Reshaping a nanobody against a Bacteroidales polyketide cyclase

The site on this polyketide cyclase from Bacteroidales posed a problem of mixed chemistry. A helical stretch rich in aromatic side chains lay beside aliphatic strand residues and polar loops, with charges of both signs nearby. A binder had to cover the oily surface without stranding polar groups, which are costly to take out of water unless they find a partner.

Target sequence: MDKQIKSTICATLNCNIQTVWKVVTSLNDYSWRSDIVSISFSDKRHFTERNSDDIITHFIVRVFEPYSQYSFDLDNKNLYGTWTGYFKQVDTKTEIKFIEMISVKKWWLYPFAKWYLKKQQKQYVSDLQRKCERYE

Starting nanobody: EVQLVESGGGLVQPGGSLRLSCAASGGTFGREVIGWFRQAPGKEREFVAAIDAVDGTTAYADSVKGRFTISADNSKNTAYLQMNSLKPEDTAVYYCAKIMNFGATDWGQGTLVTVSS

Structure prediction before any mutation:
Amino acid sequence: MDKQIKSTICATLNCNIQTVWKVVTSLNDYSWRSDIVSISFSDKRHFTERNSDDIITHFIVRVFEPYSQYSFDLDNKNLYGTWTGYFKQVDTKTEIKFIEMISVKKWWLYPFAKWYLKKQQKQYVSDLQRKCERYE
Amino acid sequence: EVQLVESGGGLVQPGGSLRLSCAASGGTFGREVIGWFRQAPGKEREFVAAIDAVDGTTAYADSVKGRFTISADNSKNTAYLQMNSLKPEDTAVYYCAKIMNFGATDWGQGTLVTVSS
């Protein structure tokens, strides 16, 4: 059994929920993401991301409930797991809660994995916040 | 781009010691995890030890625990592997690499360690 790492990030974004949902779920407009080079997809349920280190991650969408919940499985050469995002409109802003549950494929990655996971979550949310500021 | 260069390999008798160095150029370690790996003839490359250069978190393969010590000096952009109580089974080419995005990248060219009578 591979050990699992859970990491959660919460934030309040200065965008309405329709805008946040569109930005997060778009497979065509990923220019706001600083951590990836490209997204390729055959349909809305299956897509891949290529990062700057040429690592390709495969995604399978599990839940797509507009303006409420988005989740997918993810897998690459180093890890696999799930990403779940919860969204809630609060006045003119959007509260988000993103949860990742990840298992590393190489045991020696485990002591470092929580830090890497949190770093990636922070980068994602920071990019999202910047994108939202352009709408406000 | 950061380039990693290993040094410090050589021939040593069983029970001896060596200190390997992994120097970074073209950048700084920053918040990096640096790992040592080794490959004996006819075998796959295997993990030896790793260190987070900032918080000091380490990992060691069971086969080297208590004998090898990894350390880092950020002012010199260098990681070290102190190898004590060396055994013939430790004979291999030793490589350092950055561990980032949950994988090892930016491999050095390797330094040969031979443990023999």

All structures and binding effects described here were computed, not measured. Residues are numbered sequentially along each chain, not by an antibody scheme, and every substitution is in the binder.

In the starting model, binder framework residues F37 and F47 rested on target W108, while V33 in CDR1 and A50 and A59 in CDR2 met target F112. In CDR3, F102 reached target L79, A113, Y116 and L117. This design was the first running best.

Round 1. The R31G+I99Y variant was predicted to be a weaker binder than the running best. R31 in CDR1 had made no lasting contact, whereas I99 in CDR3 had rested against target W108. The variant could not be placed on the target with confidence, so its contacts were unknown. Tyrosine may have been too bulky, or glycine may have loosened CDR1. Both were dropped.

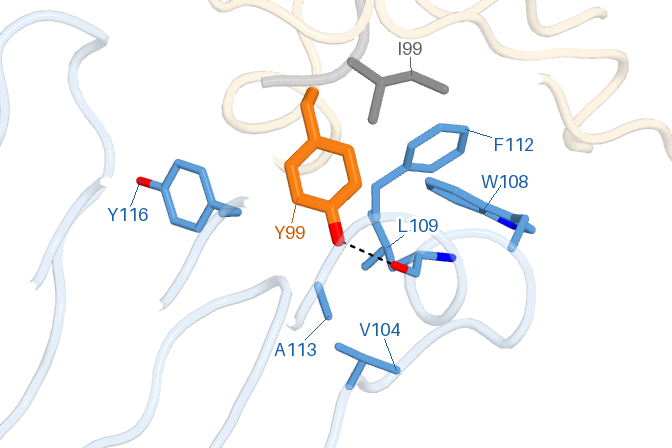
I99Y near target W108, L109, F112 and Y116, with the old side chain gray, the new one orange and target residues blue. In every panel, a dashed line is a polar contact in that particular model; the text follows the consensus of the predictions, so the two can differ.

Round 2. Adding R31D was expected to make binding no different. Unlike the arginine, aspartate touched target W115 and formed a salt bridge with target K119. Exposed ion pairs often barely repay the loss of hydration, which may explain the result. R31 stayed.

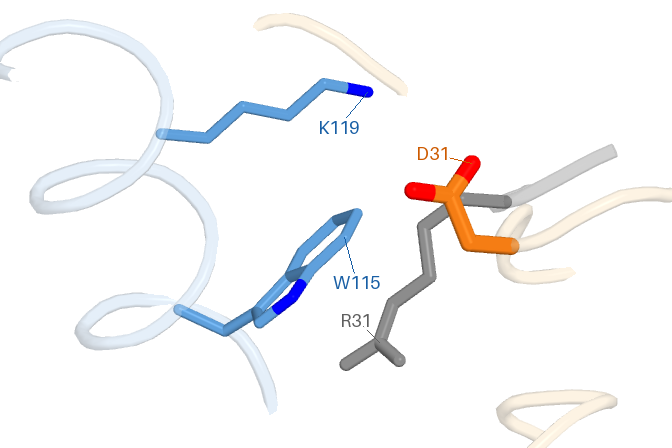
R31D with target W115 and K119.

Round 3. What R31L+I99L did, in the model, was leave binding about as it was. L31 stayed clear of the target. L99 preserved the contact with target W108, as might be expected of an isoleucine isomer, and added a backbone hydrogen bond to target Y116. The pair was not kept.

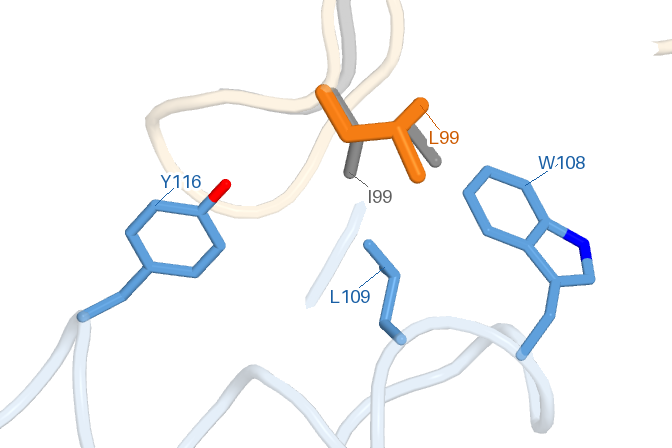
I99L with target W108, L109 and Y116.

Round 4. For I99T+M100Y, the predicted consequence was a loss of affinity. I99 had met target W108 and its CDR3 neighbor M100 had met target D53, but the variant had no reliable binding geometry. Threonine offers a tryptophan less nonpolar surface, although the larger residue at 100 could equally have been responsible. Both were discarded.

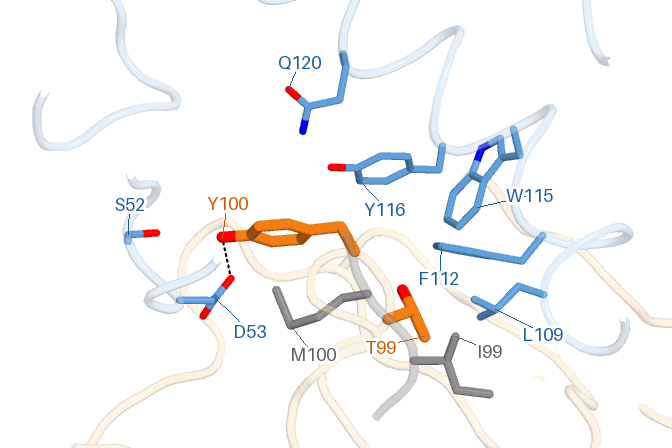
I99T+M100Y near target D53, L109, F112 and Y116.

Round 5. The R31Y variant was modelled as neither stronger nor weaker. Tyrosine only grazed target W115 and K119, and binder N101 lost its backbone hydrogen bond to target N78. Position 31 seemed too peripheral for a ring to bury much surface, and the substitution was set aside.

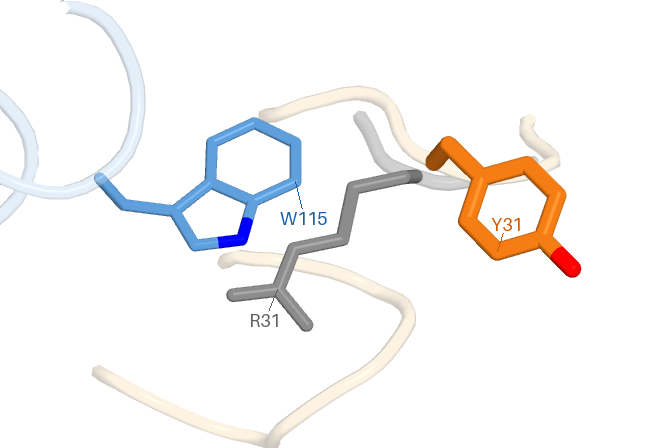
R31Y beside target W115.

Round 6. Adding M100L+F102A made little difference to predicted binding. L100 lay against target D53, as methionine had. A102 gave up the phenylalanine's contacts with target A113, Y116 and L117, but still touched L79 and made a backbone hydrogen bond to N78. The contacts did not explain why losing the ring cost so little. The starting design remained the running best.

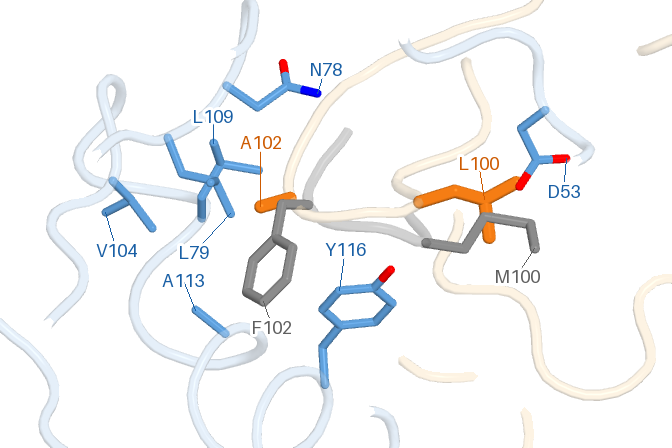
M100L+F102A with target D53, N78, L79, A113 and Y116.

Round 7. What D52N+D55N did was boost predicted binding by a large margin. Neither CDR2 aspartate had engaged the target consistently. Now N52 lay against target F112 and W115, and N55 brushed W115. Binder V54 also reached W115 and binder T57 reached target P111, although binder N101 lost its bond to target N78. Neutral amides are easier to dehydrate than carboxylates, which plausibly let the loop settle onto the aromatic surface. Neither substitution was tested alone, and the pair became the running best.

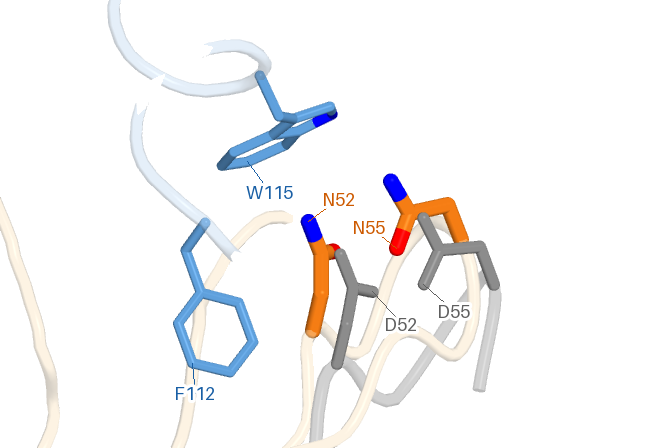
D52N+D55N with target F112 and W115.

Round 8. On this new background, R31D again had no clear consequence for predicted affinity. R31 now made a backbone hydrogen bond to target K119, and D31 did the same. A main-chain bond can survive even a charge reversal, so the side chain probably mattered little. R31 was retained.

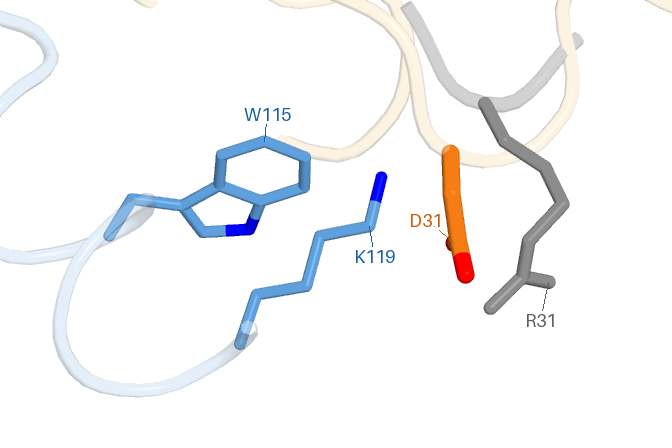
R31D near target W115 and K119.

Round 9. The E32W+F102N variant was computed to bind about as well as the running best. E32 in CDR1 had lacked a regular partner, and tryptophan only skimmed target Y116 and K119. N102 kept the backbone bond to target N78 and touched target I55, but abandoned the ring's broad hydrophobic patch. Binder T57 left target P111, while binder V33 and M100 gained contacts with target Y116 and binder N101 with target L79, perhaps compensating. Neither substitution was kept.

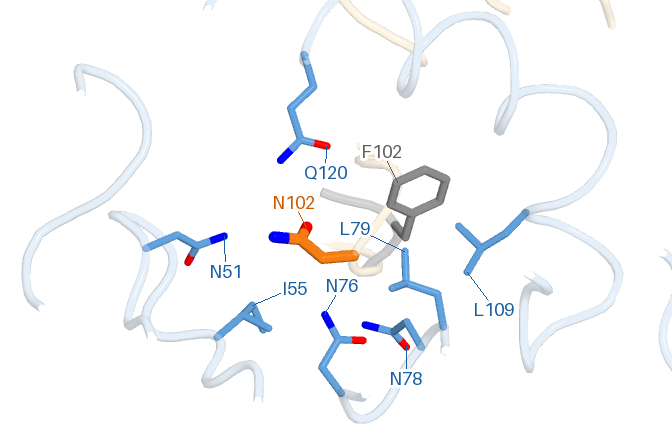
F102N with target I55, N78, L79 and L109.

Round 10. Adding V54D+T105K was predicted to make binding tighter. In CDR2, D54 preserved valine's contact with target W115 and added a hydrogen bond, presumably to the indole NH. In CDR3, threonine had simply touched target D53, whereas K105 also formed a salt bridge with it. Each new charge thus had a partner, though their separate contributions were unknown. Both joined the running best.

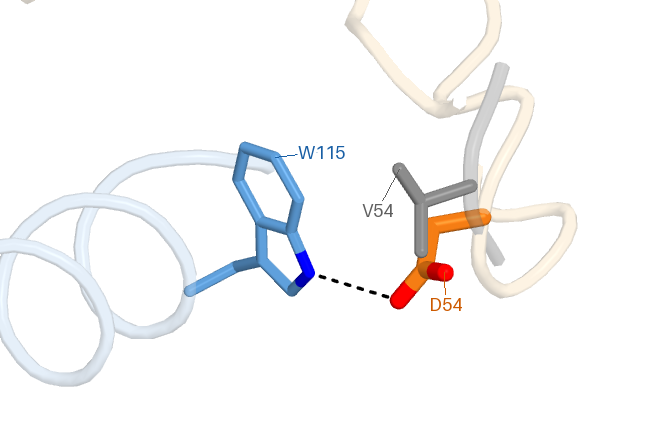
V54D beside target W115.

Round 11. What N55Y did, by prediction, was reduce binding. Tyrosine lay more fully against target W115 than asparagine had, but binder N52 and D54 both lost hold of that tryptophan, hydrogen bond included. The ring apparently gained its contact by displacing more useful ones, and N55 stayed.

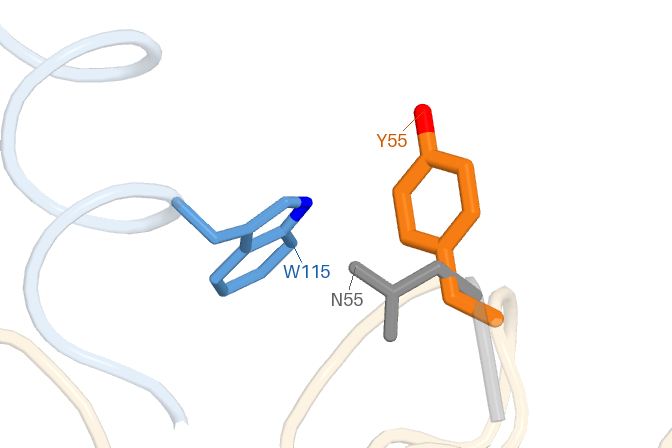
N55Y beside target W115.

Round 12. For N55E+F102P, the computed consequence was little change in binding. E55 leaned on target W115, while P102 lost all of the phenylalanine's contacts. Other interactions shifted: binder K98 paired with target D53 and binder I99 reached target L109, while binder E32 lost a salt bridge it had acquired with target K119. Such rearrangement may have masked the losses. The running best was unchanged.

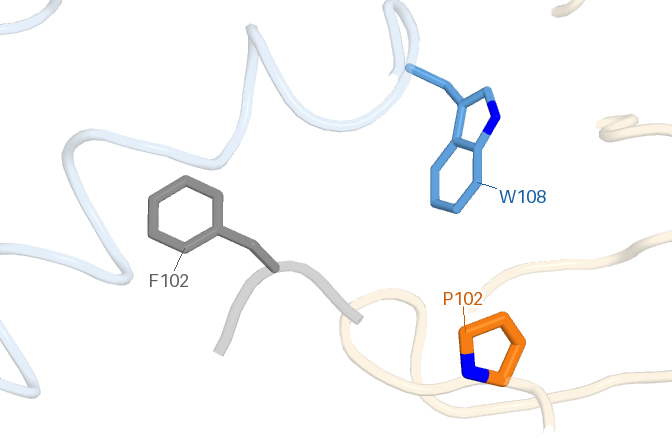
F102P near target W108, with the old binder laid onto the new pose.

Round 13. The E32M+M100Q variant came out neither stronger nor weaker in the prediction. M32 forfeited the salt bridge to target K119, and binder R31 now sat near that like charge. Q100 hydrogen-bonded to target D53, which methionine had only brushed, and binder A61 reached target W107. Gains and losses may have cancelled, and the pair was left behind.

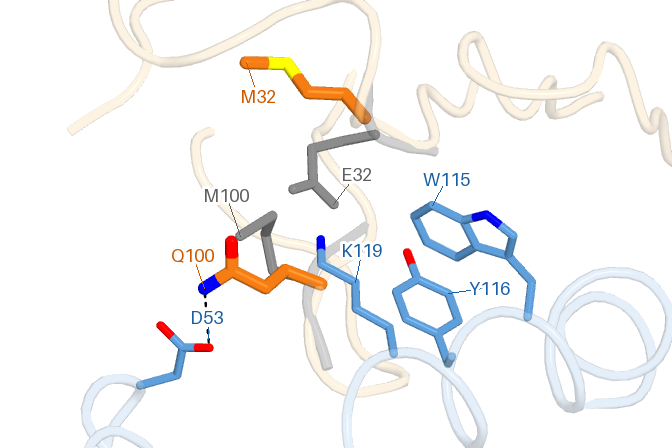
E32M+M100Q with target D53, W115, Y116 and K119.

Round 14. Adding G103Q was expected to tighten binding. The CDR3 glycine had scarcely reached target N78, whereas glutamine hydrogen-bonded to it and lay against target I55. Its methylenes and terminal amide seemed well matched to a spot that was partly oily and partly polar. This single substitution entered the running best.

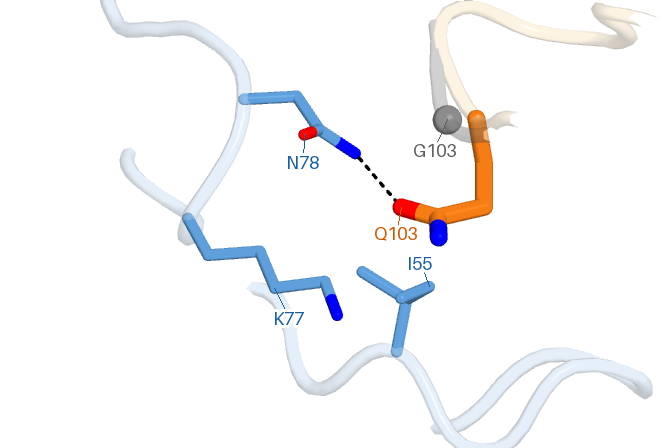
G103Q with target I55, K77 and N78.

Round 15. What N52I+N55D did was sharply reduce predicted binding. I52 still touched target F112 and W115, but D55 lost asparagine's light contact with W115. Binder D54 also came away from W115, and binder T57 from target P111. New contacts from binder A59 to target P111 and binder N101 to target D53 did not make up for this. Branched isoleucine or adjacent aspartates may have distorted CDR2, but charge at 55 was not a sufficient explanation, since glutamate had been tolerated in round 12. Both were rejected.

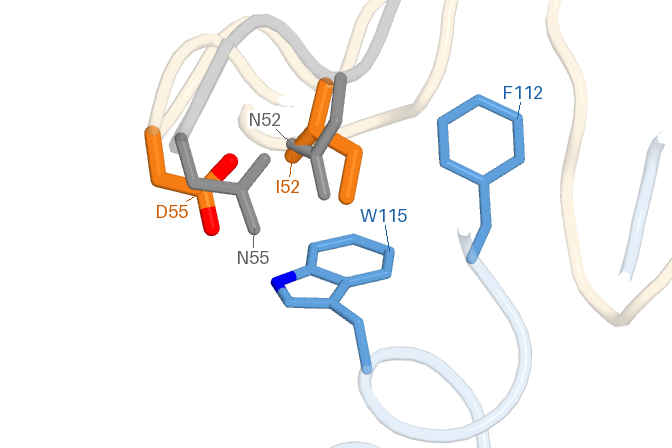
N52I+N55D with target F112 and W115.

The best design overall was that of round 14, carrying D52N+V54D+D55N+G103Q+T105K. It had a confidently modelled interface and was predicted to bind far better than the start.

Final nanobody: EVQLVESGGGLVQPGGSLRLSCAASGGTFGREVIGWFRQAPGKEREFVAAINADNGTTAYADSVKGRFTISADNSKNTAYLQMNSLKPEDTAVYYCAKIMNFQAKDWGQGTLVTVSS

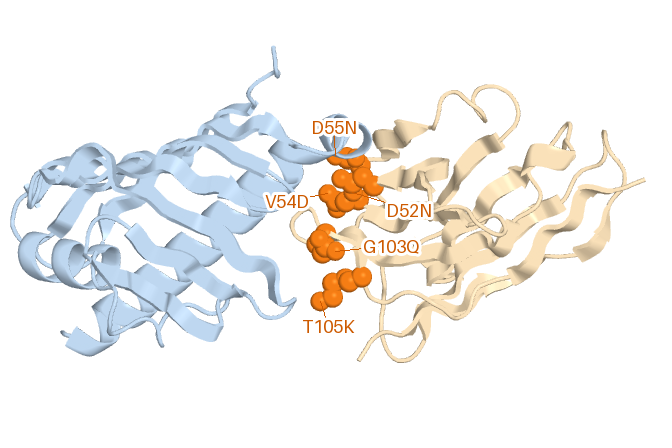
The whole final complex, with the target pale blue, the binder pale orange and side chains that differ from the start as orange spheres.

For this target, the predictions favored a nonpolar core with well-partnered polar groups around it. Binder V33, F37, F47, A50 and A59 covered target W107, W108 and F112, although they were never varied. Binder position 99 suited isoleucine or leucine, and both pairs that put tyrosine or threonine there fared worse. Binder F102 made broad contacts, yet variants lacking it held level, and binder positions 31 and 32 offered no gain.

The predicted improvements came from CDR2 and the far end of CDR3. Around target F112 and W115, they favored small neutral amides at binder 52 and 55, with a hydrogen-bond acceptor at 54. Across the site, they favored binder Q103 against target I55 and N78, and binder K105 opposite target D53. They argued against an aromatic ring at binder 55, against combining isoleucine at 52 with aspartate at 55, and more generally against adding a contact that pulls the rest of CDR2 off target W115.